User: The target is a tyrosine-type recombinase/integrase from Corynebacterium, possibly just one domain of it, and the binder is a nanobody.

Target sequence: MPDALIADALQAAPNDVRLAIEIMAVCGLRRAECACVHARDVEPVGKGWMLRVKGKGGHVRTVPCPARLARRISSAGAWLFPGDDHGHISPAWLGKRVTRYLPEGWTPHKLRHRFASVAYADGGRDLRAVQAALGHASIATTQIYVSTDDDAVARSVQAAWKIAI

Starting nanobody: QVQLQESGGGLVQPGGSLRLSCAASGFTISKYDMSWVRQAPGEGREWVSDITPNDGDTYYADSVKGRFTIARDNVKNTLYLLMDSLKSDDTAVYYCAREKDEYAWSWDDMYWGQGTQVTVSS

The two are predicted to dock like this:
Amino acid sequence: MPDALIADALQAAPNDVRLAIEIMAVCGLRRAECACVHARDVEPVGKGWMLRVKGKGGHVRTVPCPARLARRISSAGAWLFPGDDHGHISPAWLGKRVTRYLPEGWTPHKLRHRFASVAYADGGRDLRAVQAALGHASIATTQIYVSTDDDAVARSVQAAWKIAI
Amino acid sequence: QVQLQESGGGLVQPGGSLRLSCAASGFTISKYDMSWVRQAPGEGREWVSDITPNDGDTYYADSVKGRFTIARDNVKNTLYLLMDSLKSDDTAVYYCAREKDEYAWSWDDMYWGQGTQVTVSS
């Protein structure tokens, strides 16, 4: 998804939808993962902030998180997006809200795809680091994740933090 | 150049109130996320509150919710922190801050003021 279209959506969306778009485009969360973000999932680590993500199959990963997004999540005190799905917004409803501010044919999955593409291309072309940040669970991905250091993951993710116009 | 200067700190009793000000120059405060951050003696920095660009939505750390109010005056280009029901735990140097780039990672990526001391003691 072109960054100019993401920038337009960020400008038009209400604050809660804007935050969902940022988390998916900049941190690479799936729609279902974004719907389940809770204030307790953010913690300081070293010089920065990490977001803990519970993915498919109950697998947990951590991704670097920009300080402002970390503050928004922590200030919620609870679920970042409240609703009737065990206390949080349903992934389907979050997806619908986000899609209304995206151009025709663009979806939440395209935001995560933008994250992966920019993190790879501009973050040192380290496919293993990008797969670790995305939480691709497989034997090969698990072995790559074990061999990939935190600095490589941080470089790839931070490359995606610039939404160009 | 971006400059931030805090004022309005002082000594108050528990339960008291203060209003902090932060005069900004070199940029328009309504165009940026503006923050209050505090640092108690011998401790790390603790985020207190944010106000968003344009819309002016406000966010607070749990430790200050319901007691502190962030506000801005776009004509004076000044950020405020209204502090009520002050506790001894609120004793700190208070800084106003702005991120240098759209997505800052750490405290090193912020513009900082000089800070103003708030002391709450009985």

What is the site like?

Model: It spans helices bearing the target's Asn15, Arg18, Glu22, Arg68, Arg71 and Arg72, strand residues such as Gly48 and Pro64, and loop residues including Lys47, Trp161 and Lys162. Numbering runs sequentially along each chain, without an antibody scheme. Every structure, and every verdict on binding, is computed rather than measured.

User: The first trial changes the binder's tryptophan 105 to methionine. What happens?

Model: It is a large predicted loss. Trp105, in CDR3, rests against target Gly48 and Trp161, whereas the variant cannot be placed reliably. A thin, flexible chain probably cannot replace the broad ring.

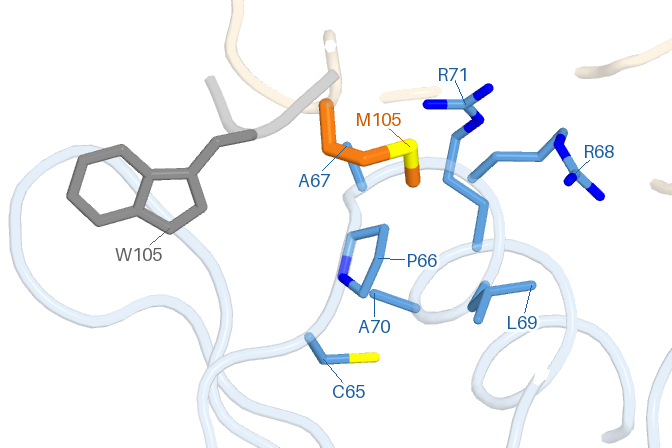
Tryptophan 105 (gray) to methionine (orange), overlaid on the earlier pose, with target residues Cys65 to Arg71 in blue. Here and below, any dashes link polar atoms that lie close in one sampled model; the text goes by what most predictions agree on, which may be fewer bonds.

User: And tyrosine 59 to phenylalanine?

Model: It is computed to be neutral, so Tyr59 stays. Either ring at this CDR2 position lies against target Arg72, suggesting that the hydroxyl adds little here.

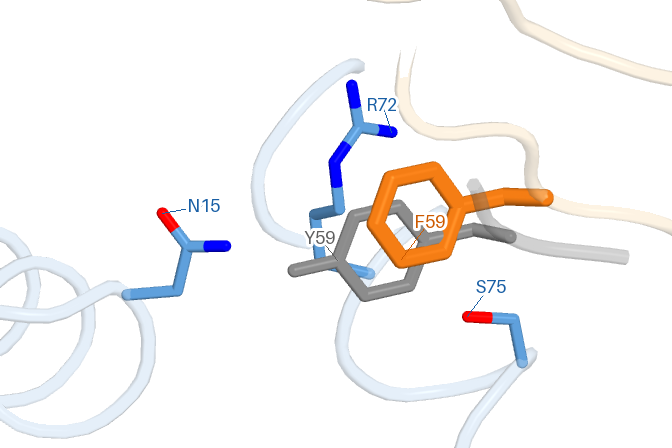
Tyrosine 59 to phenylalanine, with target Asn15, Arg72 and Ser75.

User: What about aspartate 57 to glycine?

Model: This is a predicted gain, and the variant becomes the template, the best design so far and the base for further substitutions. Asp57, in CDR2, hydrogen-bonds to target Asn15, which glycine only grazes. Binder Lys65 also loses its hydrogen bond to the backbone of target Ser75. These lost contacts do not explain the gain.

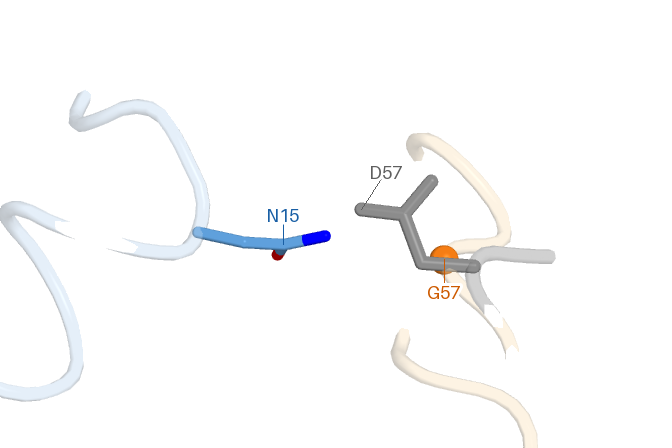
Aspartate 57 to glycine, beside target Asn15.

User: How does tryptophan 105 to methionine fare on this template?

Model: It is again computed to be strongly unfavorable. The ring here sits against target Gly48 and Pro64, and with methionine no dependable binding arrangement emerges.

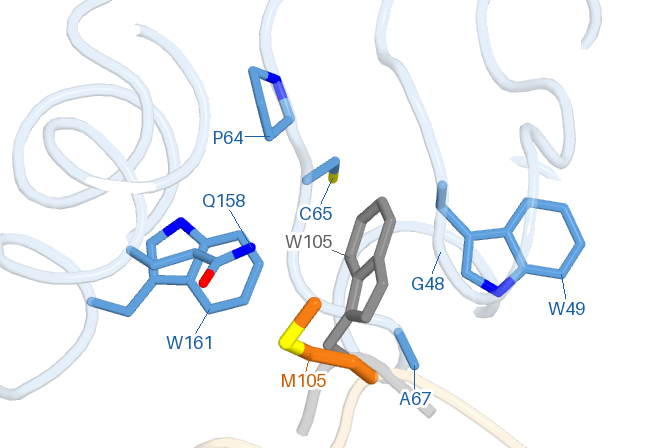
Tryptophan 105 to methionine, with target residues including Gly48, Pro64 and Trp161.

User: And tyrosine 59 to asparagine?

Model: The predicted loss is large. Tyr59 leans on target Arg72, while the variant's placement is uncertain. Since phenylalanine is tolerated, an aromatic face against the arginine seems to be what matters.

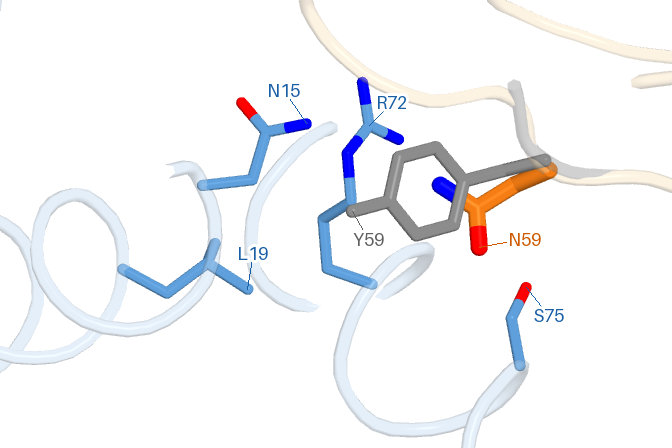
Tyrosine 59 to asparagine, overlaid on the earlier pose near target Asn15, Arg72 and Ser75.

User: What does glutamate 99 to threonine do?

Model: It brings a large predicted loss. In the template, Glu99 of CDR3 forms a salt bridge with target Arg68. Threonine is short and uncharged, which may be why the variant finds no convincing fit.

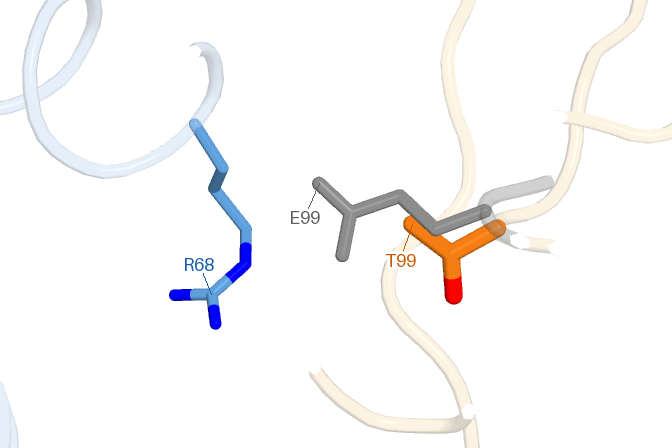
Glutamate 99 to threonine, overlaid on the earlier pose beside target Arg68.

User: And glutamate 99 to tyrosine?

Model: That too is computed to be highly unfavorable, leaving no trustworthy model of the complex. Aromatic rings can stack on arginine, but here that apparently cannot replace the charge pairing with target Arg68.

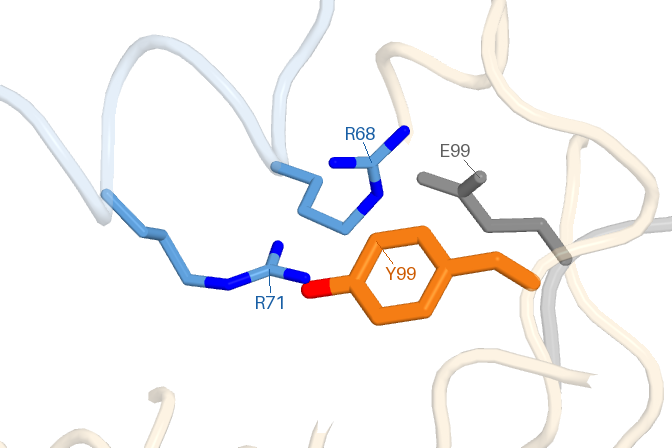
Glutamate 99 to tyrosine, overlaid on the earlier pose near target Arg68 and Arg71.

User: What about glycine 57 to serine?

Model: Predicted binding is about the same, and the template keeps Gly57. Serine turns a marginal contact with target Asn15 back into a hydrogen bond, so that bond seems worth little.

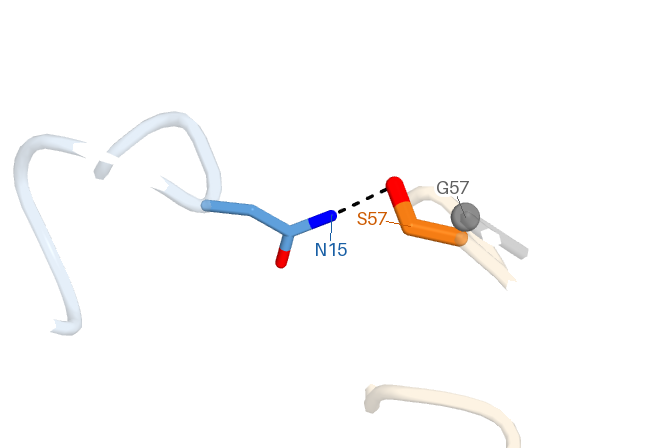
Glycine 57 to serine, beside target Asn15.

User: How does threonine 52 to aspartate fare?

Model: It is computed to be neutral and is not kept. Thr52, in CDR2, only brushes target Asn15, Arg18 and Arg72. Aspartate forms a salt bridge with Arg72, and the binder shifts. Its Tyr59 and Lys65 gain contacts with target Ser75, and its Glu99 bonds to the target's Arg68 backbone. However, binder Asp50 loses its packing against target Arg72, and binder Tyr103 lets go of target Glu22. These changes plausibly cancel.

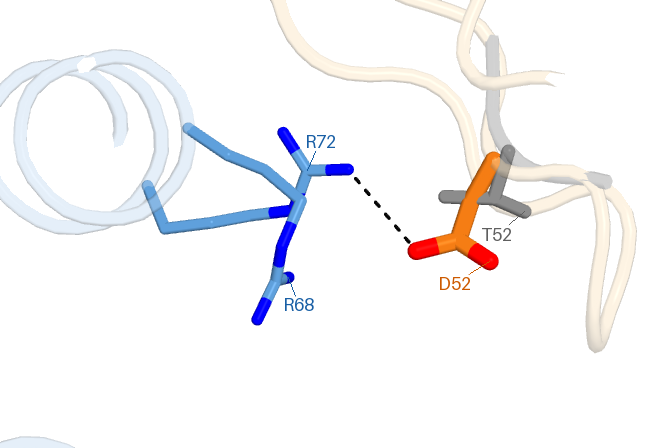
Threonine 52 to aspartate near target Arg68 and Arg72, with the old binder overlaid on the new pose.

User: And alanine 104 to leucine?

Model: No real change is predicted, so Ala104 stays. Either residue at this CDR3 position hydrogen-bonds to target Ala67 backbone to backbone, which may explain the tolerance. Binder Thr52 and Tyr59 pick up contacts with target Asn15, without evident benefit.

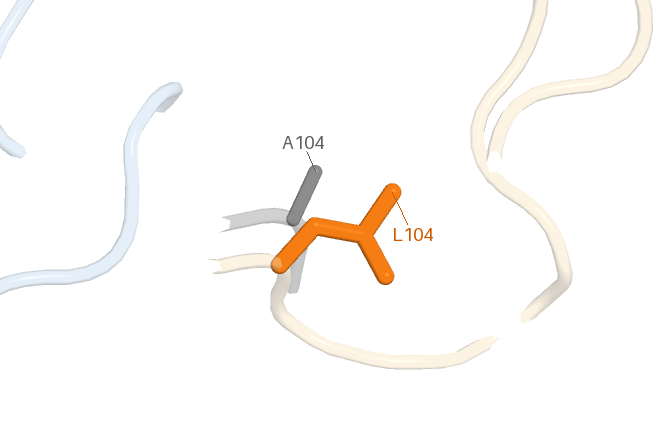
Alanine 104 to leucine, with no target residue near enough to draw.

User: What happens with aspartate 33 to glutamate?

Model: A large predicted loss follows. Asp33, in CDR1, forms salt bridges with target Arg18, Arg68 and Arg72, whereas the variant has no reliable placement. The charge is unchanged, so the extra methylene probably spoils the fit among the arginines.

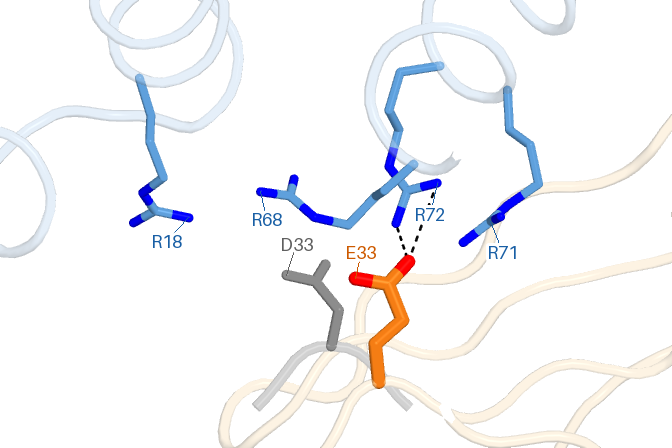
Aspartate 33 to glutamate, among target Arg18, Arg68, Arg71 and Arg72.

User: And aspartate 101 to lysine?

Model: This substitution is computed to be favorable and joins the template. Asp101, in CDR3, has no consistent target partner, and lysine only skims target Ile165. Elsewhere, binder Thr52 gains packing and a hydrogen bond with target Asn15, and binder Asn54 bonds to the backbone of target Gln11. The benefit may therefore be indirect.

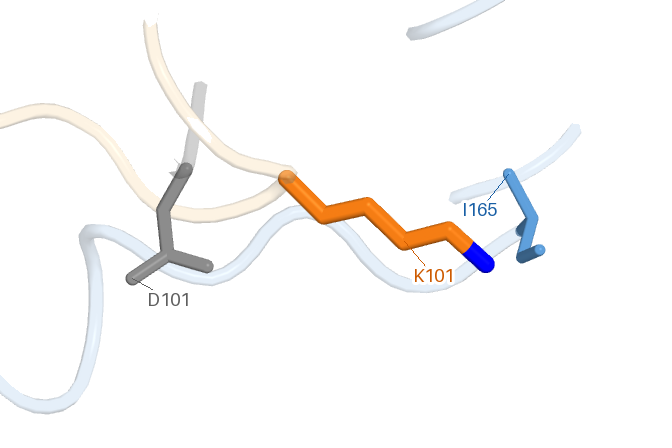
Aspartate 101 to lysine, beside target Ile165.

User: What about glutamate 99 to valine?

Model: It gives a large predicted loss. Glu99 both lies against target Arg68 and pairs with its charge, while the valine variant cannot be positioned with confidence. Like threonine and tyrosine, valine lacks the carboxylate this position appears to need.

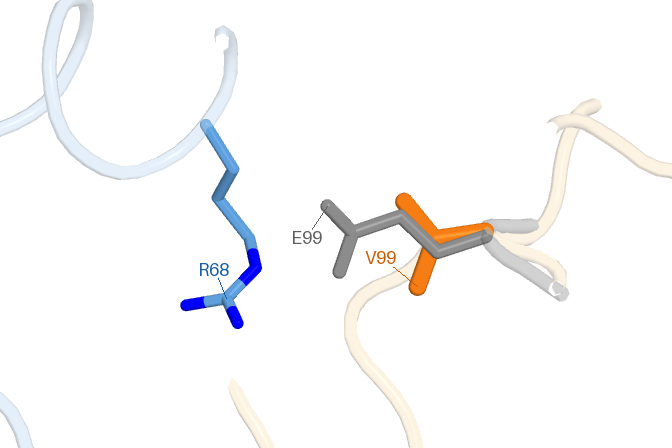
Glutamate 99 to valine, overlaid on the earlier pose beside target Arg68.

User: How does aspartate 33 to glutamate fare on the current template?

Model: It is still computed to be very unfavorable. Glu33 stays against target Arg68 and bridges to Arg72, but the salt bridges to Arg18 and Arg68 disappear. Binder Thr52 loses target Asn15, and binder Pro53 loses target Arg18. Binder Asp55 now pairs with that arginine, apparently without compensating.

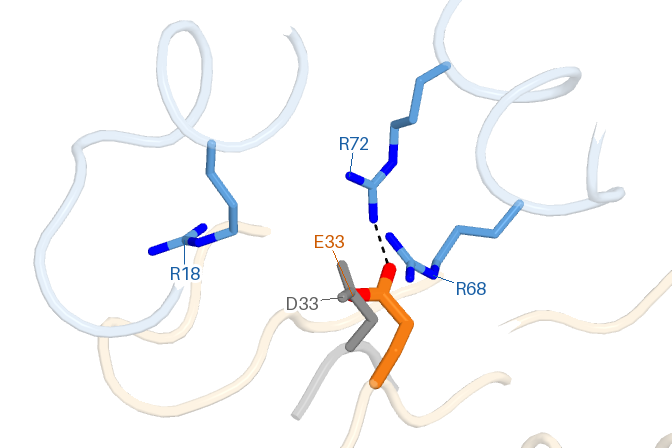
Aspartate 33 to glutamate, with target Arg18, Arg68 and Arg72.

User: And tryptophan 107 to leucine?

Model: It is a predicted gain, and the template takes Leu107. Both side chains at this CDR3 position scarcely reach target Arg71, so local contacts explain little. Binder Lys101 now settles against target Lys162, which may contribute.

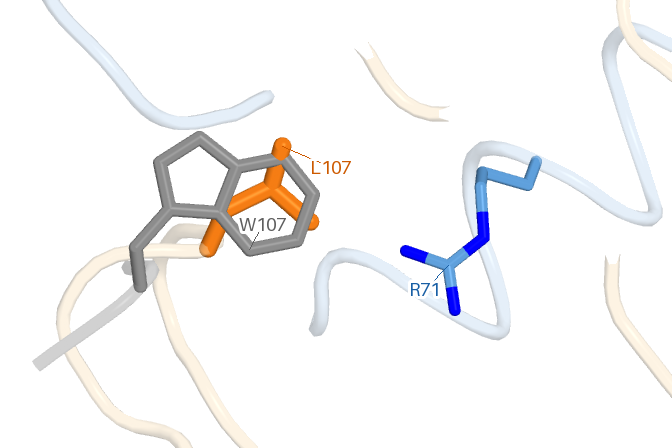
Tryptophan 107 to leucine, beside target Arg71.

User: What does tyrosine 59 to asparagine do here?

Model: Once more the predicted loss is large. Tyr59 now hydrogen-bonds to target Asn15 as well as lying on Arg72. Asparagine yields no credible complex, probably for want of the ring.

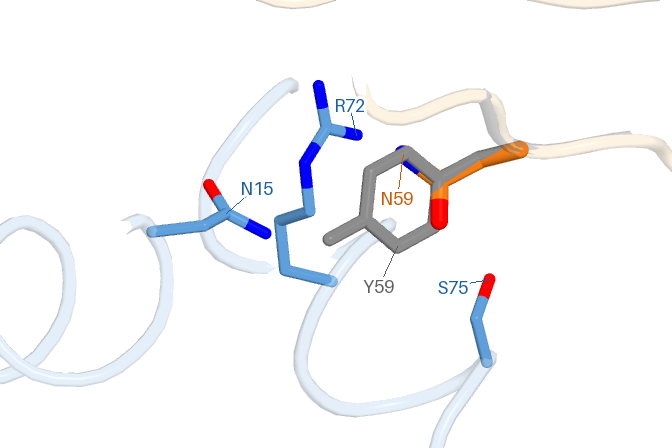
Tyrosine 59 to asparagine, overlaid on the earlier pose with target Asn15, Arg72 and Ser75.

User: And leucine 107 to glutamine?

Model: It is computed to be unfavorable, so Leu107 stays. The faint contact with target Arg71 vanishes. Binder Asn54 and Ala104 lose their hydrogen bonds to target Gln11 and Ala67, and binder Trp105 parts from target Trp49, although binder Tyr59 gains contact with target Ser75. Glutamine may disturb how the loops sit.

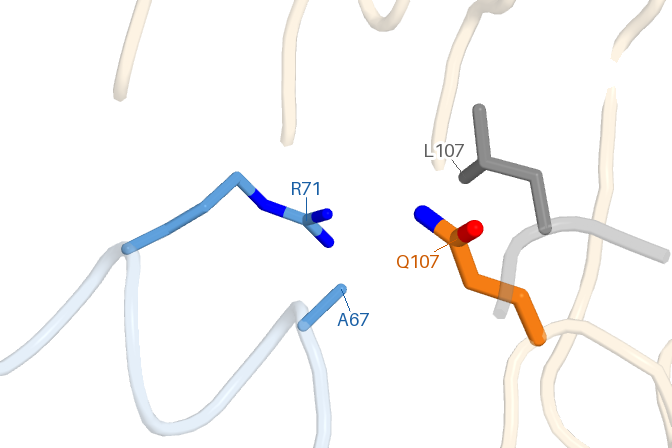
Leucine 107 to glutamine near target Ala67 and Arg71, with the old binder overlaid on the new pose.

User: Which design ranks highest overall?

Model: The one combining aspartate 57 to glycine, aspartate 101 to lysine and tryptophan 107 to leucine, a large predicted gain over the start.

Its sequence: QVQLQESGGGLVQPGGSLRLSCAASGFTISKYDMSWVRQAPGEGREWVSDITPNDGGTYYADSVKGRFTIARDNVKNTLYLLMDSLKSDDTAVYYCAREKKEYAWSLDDMYWGQGTQVTVSS

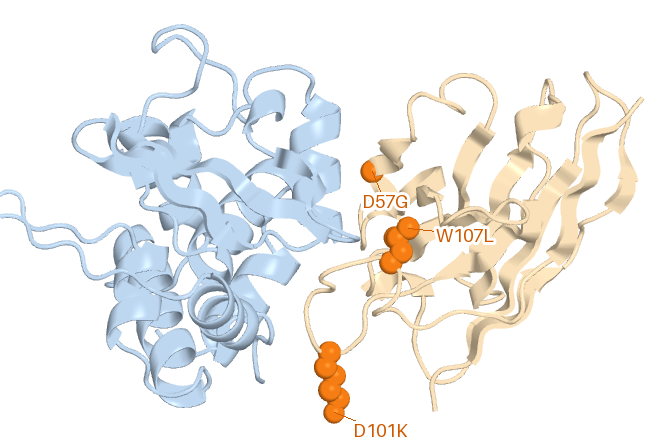
The whole final complex, with the target pale blue, the binder pale orange and side chains that differ from the start as orange spheres.

User: What does this target want from a binder?

Model: The predictions favor acidic side chains facing its arginines: aspartate at binder position 33 for target Arg18, Arg68 and Arg72, and glutamate at 99 for Arg68. They also favor an aromatic ring at 59 against target Arg72, and tryptophan at 105 against target Gly48, Trp49, Met50, Pro64 and Trp161.

Binder Asp50 pairs with target Arg71 and Arg72, and binder Tyr103 nestles among target Glu22, Val26, Pro66 and Trp161, though no trial tests either. At the binder's margins, the predictions prefer glycine or serine at 57, lysine at 101 and leucine at 107.

They argue against lengthening the binder's Asp33, removing the charge at 99, giving up the ring at 59 or 105, or placing glutamine at 107. An added hydrogen bond or salt bridge does not by itself ensure a predicted gain.